Student: The target is a type III secretion protein, with the sequence MNATDKWLQWWAFAWRFAHPHWHTLDASPAEVRSLHASASTGFDIAPCLPCLPAASLMQLAQAPLSHYDALLQRVEHICRPTLPTTLDAAERLWCQRLGKVLRSQGWLEPADDVLQLLRAWVEPAVWQRLRLRFAPARIEALEQKPVPPISAAKLLTLWQTVLWHQLPADKESDHAVTPHD
The starting minibinder is RRESRRRRDKRFLRLIRRTLSGAMNSDPRSIKEAYREIKKYLSAKDFPSPSVVSLVQYLEVFFKQGPRFNDTETDRQWIRIILRLIRIFEREL

Predicted structure:
């Protein structure tokens, strides 16, 4: 299945990729009925035509939850480098260099969820679907605050760079060894 | 019973795919004709499967934006997306 087909499948059936707590809170799984566009009823999704996203956004929408954790750790350190982190020294340096280029200090208040930067970057219809990947309590708290006023160009640079950085790490794990085999 | 409904829904989706594919190389009236065929099928009987009902909602949004179908390249792009959506819903049958 190509990337466009995977994107459209996610767009049409975003609740299938949802964090488990969305299903256990109240979901009558009358999930049958969630196919019936009752997604707007149980998950607050408005029907609309899918956009044609950049490749990086298609990758993000389809990524496993573990990739989101790693991605968000990097974004956290890019914006708030004085906070404790489990990133190794090379990753910390990489994040600090990008943060200097973007001048990303101050983008987030100390209490802000780092997901505000994702919310600020993507279109509202994408956010309605993407937020389902995270716990509902986290999203409810996050949406009580306004979207941070960061330029679209800086947000695009942030997310494209972090997503590209994560992609090569997957490739290199099998090829790191020179050639004997 | 279920098999009979599934076969009917598959024929419906094939009809829509064929009609929209023809419209891609034709004038905007072919798209309106496809919309009329869709409406006729839905009004004739019991609602199709939940997958087909959901697909119809996407098609209705598509057709309400009809003025955009005067730009051939934009129209082709949207028809390709809709044809892909139809195939995705077809797999749910």
């Amino acid at each position: 299945m190509n990337a466009t087909d995977k994107w459209l499948q996610w767009w049409a059936f975003a609740w299938r990729f949802a964090h488990p707590h969305w299903h256990t809170l109240d979901a009558s799984p009358a999930e049958v009925r969630s196919l019936h566009a009752s997604a707007s009823t149980g998950f607050d999704i408005a029907p609309c035509l899918p956009c044609l996203p950049a490749a990086s956004l298609m990758q993000l929408a389809q990524a496993p939850l573990s990739h989101y954790d790693a991605l968000l750790q990097r974004v956290e350190h890019i914006c708030r480098p004085t906070l404790p982190t489990t990133l190794d020294a090379a990753e910390r340096l990489w994040c600090q260099r990008l943060g200097k280029v973007l001048r990303s200090q101050g983008w987030l208040e100390p209490a802000d969820d780092v997901l505000q930067l994702l919310r600020a970057w993507v279109e509202p219809a994408v956010w309605q679907r993407l937020r389902l990947r995270f716990a509902p309590a986290r999203i409810e708290a996050l949406e009580q605050k306004p979207v941070p006023p960061i330029s679209a160009a800086k947000l695009l640079t942030l997310w494209q760079t972090v997503l590209w950085h994560q992609l090569p790490a997957d490739k290199e794990s099998d090829h790191a060894v020179t050639p004997h085999d | 019973r279920r098999e009979s409904r599934r076969r009917r829904d598959k024929r419906f989706l094939r009809l829509i795919r064929r009609t929209l594919s023809g419209a891609m190389n034709s004038d905007p009236r072919s798209i309106k004709e496809a919309y009329r065929e869709i409406k006729k099928y839905l009004s004739a009987k019991d609602f199709p499967s939940p997958s087909v009902v959901s697909l119809v909602q996407y098609l209705e949004v598509f057709f309400k934006q009809g003025p955009r179908f005067n730009d051939t390249e934009t129209d082709r792009q949207w028809i390709r997306i809709i044809l892909r959506l139809i195939r995705i819903f077809e797999r749910e049958l």

Tutor: All structures and binding outcomes here are computed predictions, untested by experiment.

Student: I'm worried the binder replacement Ile88Thr might wreck binding. Should I be?

Tutor: Yes, binding is predicted to worsen, so the start remains the parent, our best design so far. Ile88, in binder helix 4, rests against target Leu8, Gln9 and Phe13. Threonine keeps only Gln9, and its hydroxyl probably suits this largely oily patch poorly.

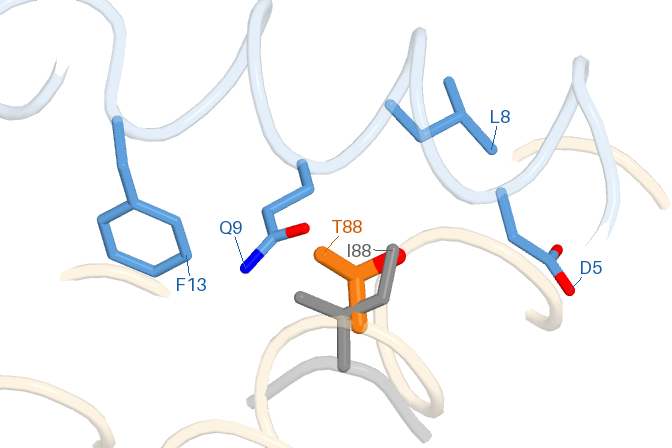
Ile88Thr, with the old side chain gray, the new one orange, and target Asp5, Leu8, Gln9 and Phe13 blue. Each close-up shows one of several predicted models, with close polar atoms joined by dashes; the description keeps to bonds found in a majority of the models.

Student: Is Glu92Leu favorable or unfavorable for binding?

Tutor: Unfavorable, as modelled, and the parent stays. Binder Glu92, in helix 4, touches target Phe13 and forms a salt bridge with target Arg16. With leucine, the binder cannot be placed reliably, so the lost charge pairing is only a plausible explanation.

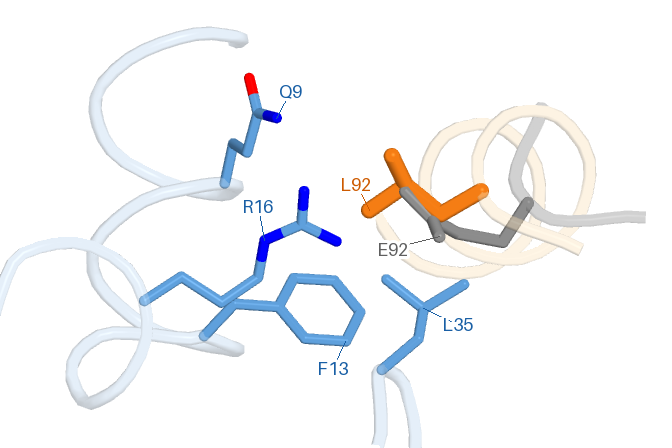
Glu92Leu, with target Gln9, Phe13, Arg16 and Leu35.

Student: How would you classify Ile88Val: enhancing, neutral or detrimental?

Tutor: Enhancing, by prediction, and it becomes the parent. Valine keeps isoleucine's contacts with target Leu8, Gln9 and Phe13. It is shaped like threonine but has a methyl in place of the hydroxyl, suggesting that this site prefers nonpolar chemistry. The contacts don't explain its edge over isoleucine.

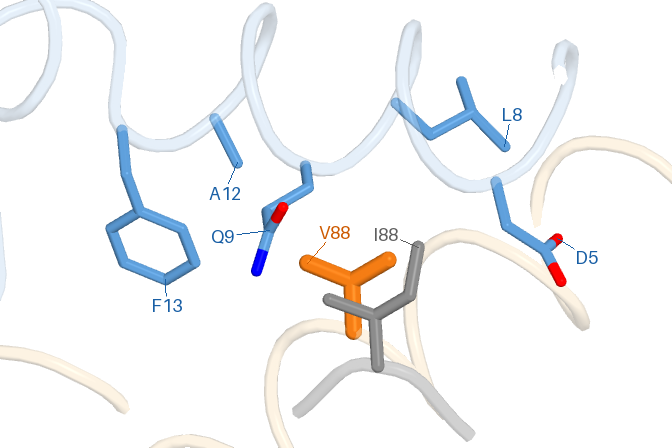
Ile88Val, with target Leu8, Gln9, Ala12 and Phe13.

Student: Should Tyr58Trp be carried forward?

Tutor: No, it is expected to undermine binding severely. Binder Tyr58, in helix 3, lies against target Trp11, Pro47 and Cys48 and hydrogen-bonds to target Arg129. Tryptophan is bulkier and lacks the hydroxyl, which may spoil that fit, though the variant's placement is uncertain.

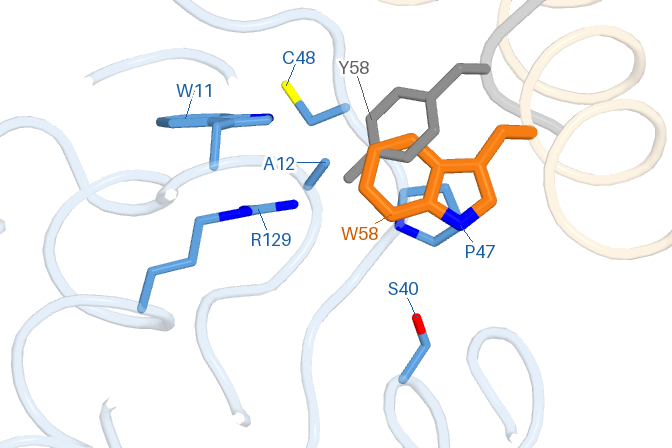
Tyr58Trp, with target Trp11, Pro47, Cys48 and Arg129.

Student: Does Phe89Ile count as a gain-of-binding variant?

Tutor: No, predicted binding is about the same, so Phe89 stays in binder helix 4. Its ring meets target Ala12 and Phe13, while isoleucine reaches only Phe13. The binder also shifts, gaining contacts with target Phe13, Trp15 and Arg16 and losing some along target Pro47 to Leu49. These changes may cancel out.

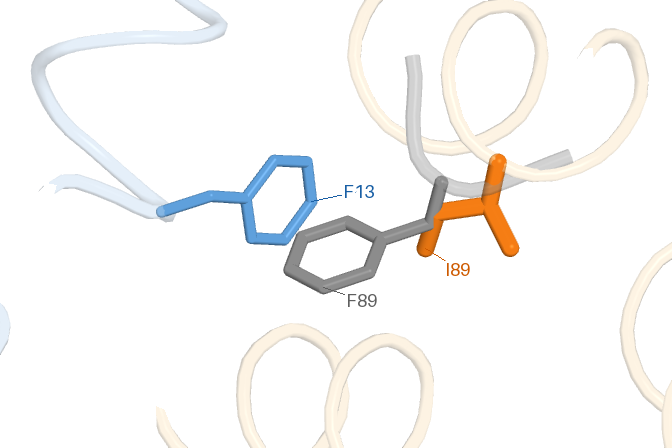
Phe89Ile beside target Phe13, with the old binder laid onto the new pose.

Student: Should I worry that Arg84Asn might hurt binding?

Tutor: Yes, modelled binding weakens, and the parent stays. Arg84, in binder helix 4, lies along target Thr4 and Leu8 and pairs with the negative charge of target Asp5. The shorter, neutral asparagine retains only Leu8, suggesting that reach, charge or both matter.

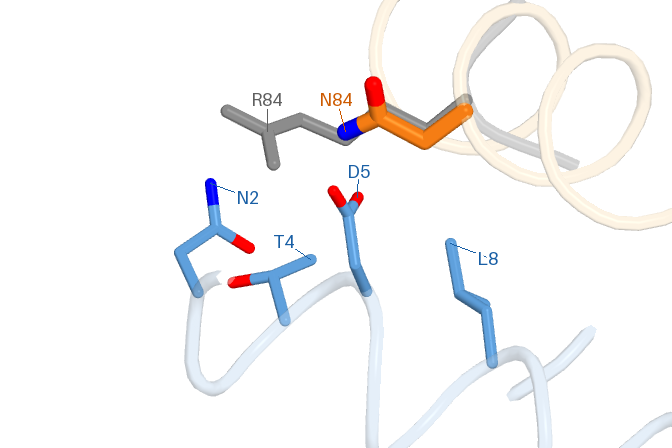
Arg84Asn, with target Asn2, Thr4, Asp5 and Leu8.

Student: Would you call Leu85Asp favorable or unfavorable?

Tutor: Strongly unfavorable in the prediction, so it is dropped. Leu85, in binder helix 4, only grazes target Leu8 and Ala12. Aspartate leaves the binding arrangement uncertain. Burying a charge beside nonpolar residues is probably costly, since it gives up water without gaining a partner.

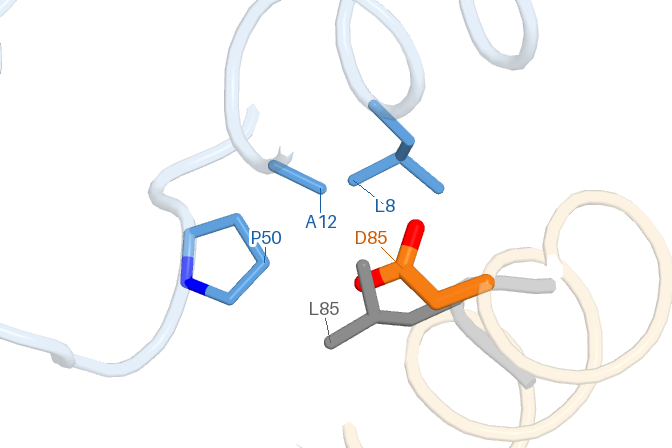
Leu85Asp laid onto the earlier design's pose, with target Leu8, Ala12 and Pro50.

Student: Is Arg84Tyr enhancing, neutral or detrimental?

Tutor: Detrimental to computed affinity, so arginine stays. Tyrosine preserves the contacts with target Thr4 and Leu8 but loses the salt bridge to target Asp5, and binder Val61 loses touch with target Cys48. Taken with asparagine, this suggests that packing alone cannot replace the positive charge.

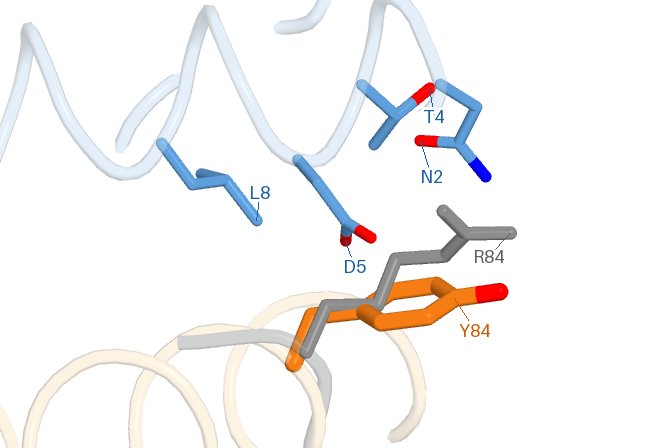
Arg84Tyr, with target Asn2, Thr4, Asp5 and Leu8.

Student: Should Gln65Leu go into the parent?

Tutor: No, it is predicted to weaken binding. Either side chain at this spot in binder helix 3 merely brushes target Leu49. Binder Ile82 picks up target Leu49 while binder Val61 loses target Cys48, a trade that doesn't clearly explain the decline.

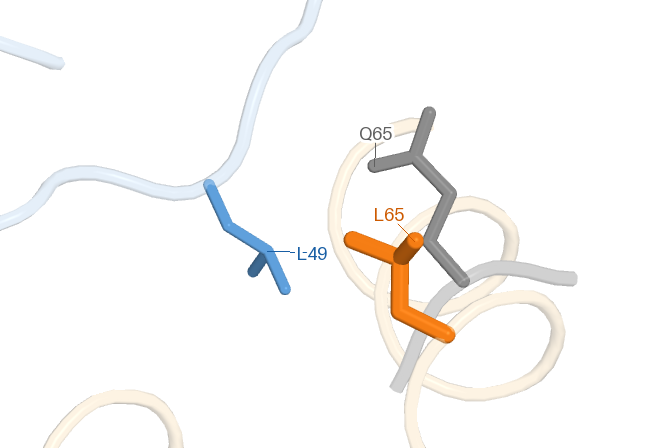
Gln65Leu, with target Leu49.

Student: Should Leu85Phe be considered a gain-of-binding variant?

Tutor: Yes, it gains predicted binding and joins Val88 in the parent. Where leucine hardly reaches target Leu8 and Ala12, phenylalanine settles against both, plus target Trp11 and Pro50, with some reshuffling of neighboring contacts. The ring seems to fill a hydrophobic hollow, which also fits aspartate's poor showing.

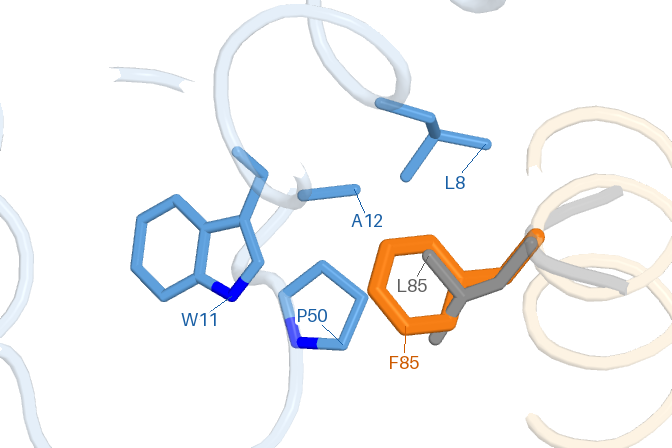
Leu85Phe, with target Leu8, Trp11, Ala12 and Pro50.

Student: I'm concerned that Ser54Asp might damage binding. Is that justified?

Tutor: No, it is expected to enhance binding, and it is kept. Ser54, in binder helix 3, has no lasting target contact. Aspartate nestles against the target loop at Ser38, Ala39 and Ser40, hydrogen-bonding to both serines and the Ser40 backbone. Binder Pro50 also gains contact there, including a backbone-to-backbone hydrogen bond with target Ala39. The carboxylate, a good hydrogen-bond acceptor, probably anchors this loop.

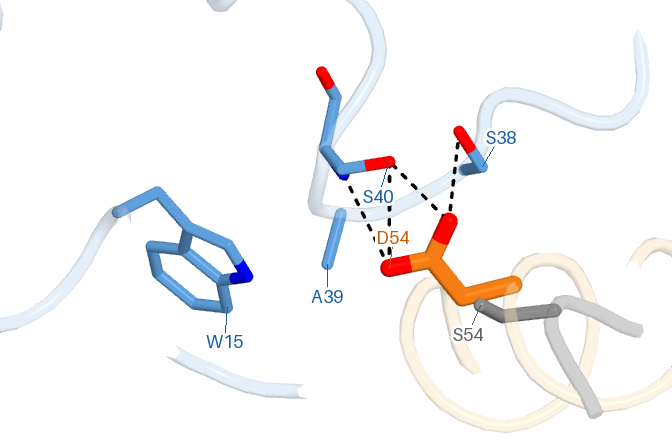
Ser54Asp, with target Trp15, Ser38, Ala39 and Ser40.

Student: Tell me whether Leu59Ala is favorable or unfavorable.

Tutor: Unfavorable, with a large predicted loss, so leucine stays. Neither residue at this position in binder helix 3 steadily touches the target. Yet binder Pro50 loses its contact with target Ser38 and its backbone bond to target Ala39, while binder Gln57 gains a hydrogen bond to that serine. Leu59 may support the binder's own fold, positioning the interface indirectly.

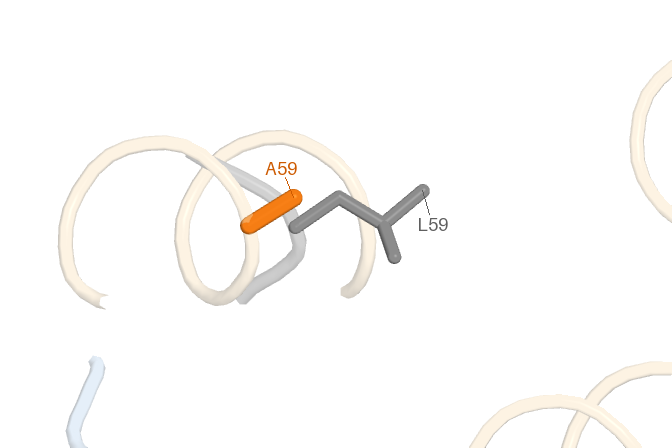
Leu59Ala, with no target residue close enough to be drawn.

Student: Where does Arg84Gly fall: enhancing, neutral or detrimental?

Tutor: Detrimental, as computed, and the parent stays. Glycine gives up target Thr4 and the salt bridge, only skimming target Asp5 and Leu8. Binder Arg87 pairs with Asp5 instead, apparently without making up the difference. Glycine's flexibility may also loosen the helix.

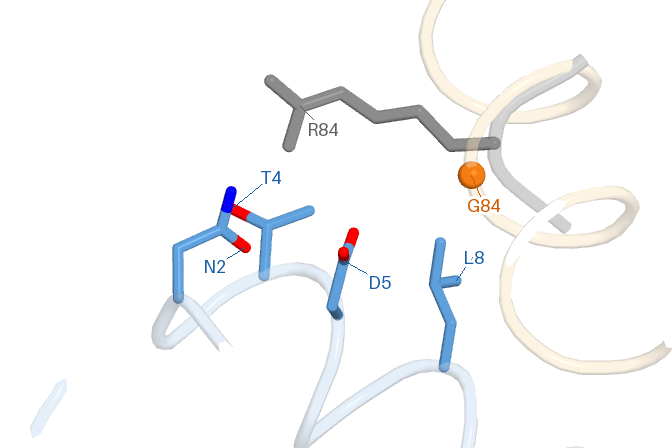
Arg84Gly, with target Asn2, Thr4, Asp5 and Leu8.

Student: Should this round's Gln57Glu + Trp78Lys be carried forward?

Tutor: Yes, the pair boosts modelled binding and enters the parent. In binder helix 3, Glu57 touches target Pro47 just as glutamine does. In helix 4, Trp78 leans on target Leu49, whereas lysine finds no steady partner. The contacts don't explain the gain, and neither replacement can be credited alone.

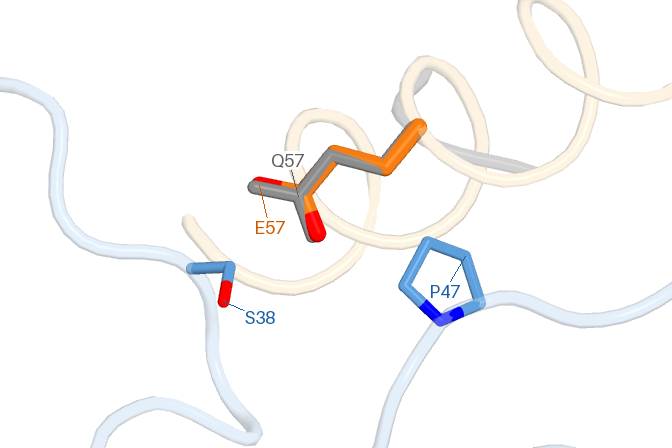
Gln57Glu, with target Ser38 and Pro47.

Student: Is Pro50Val a gain-of-binding variant?

Tutor: No, predicted binding falls sharply, so proline stays. Binder Pro50, in helix 3, sits against target Ala39, and their backbones share a hydrogen bond. Valine holds neither interaction. Binder Phe47 also loses target His36, and binder Asp54 loses target Ala39. Proline's rigid ring may shape the backbone to meet this loop.

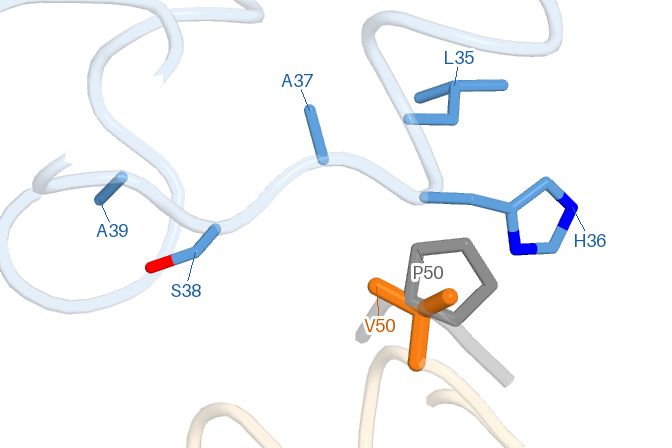
Pro50Val, with target Leu35, His36, Ala37, Ser38 and Ala39.

Student: Need I worry about Ser51Val harming binding?

Tutor: No, it seems to leave predicted binding alone, and the parent stays. Ser51, in binder helix 3, makes only glancing contact with target Phe13 and Ala39. Valine sits more firmly against Phe13, but binder Glu92 loses its hydrogen bond to target Gln9, perhaps offsetting that.

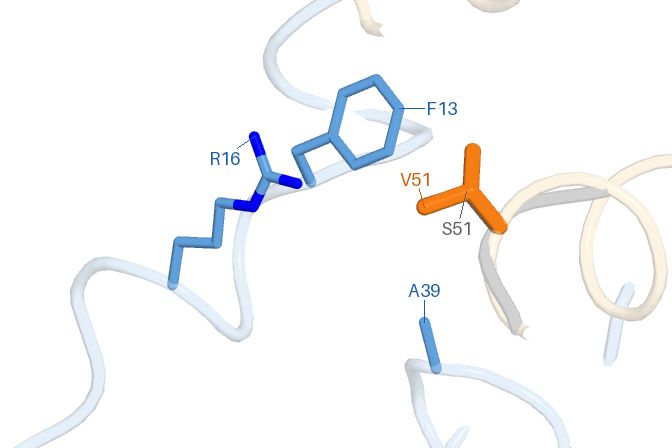
Ser51Val, with target Phe13, Arg16 and Ala39.

Student: Which design is best overall?

Tutor: The one carrying Ser54Asp + Gln57Glu + Trp78Lys + Leu85Phe + Ile88Val. It is predicted to bind far better than the start, with a confidently modelled interface. Its sequence is RRESRRRRDKRFLRLIRRTLSGAMNSDPRSIKEAYREIKKYLSAKDFPSPSVVDLVEYLEVFFKQGPRFNDTETDRQKIRIILRFIRVFEREL

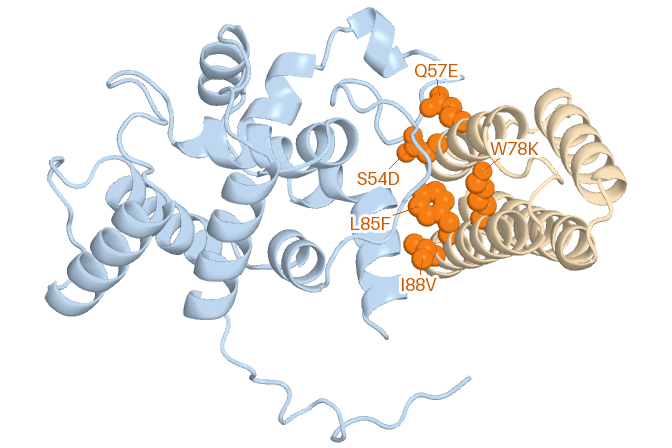
The whole final complex, with the target pale blue, the binder pale orange, and side chains that differ from the start as orange spheres.

Student: What does this target want from a binder?

Tutor: The predictions favor nonpolar side chains against the target helix from Leu8 to Phe13: a large phenylalanine at binder position 85, a compact valine at 88, and phenylalanine at 89, where isoleucine does about as well. Complementary charges flank this patch, with binder Arg84 meeting target Asp5 and binder Glu92 meeting target Arg16.

In binder helix 3, they favor Tyr58 against target Trp11 and Arg129, Asp54 and Pro50 holding the target's Ser38 to Ser40 loop, and Leu59 as a likely structural support. Binder Glu57 and Lys78 are supported only as a pair.

They argue against threonine at binder position 88, aspartate at 85, tryptophan at 58 and leucine at 65, and against removing the charges at 84 or 92, trimming Leu59 or giving up Pro50.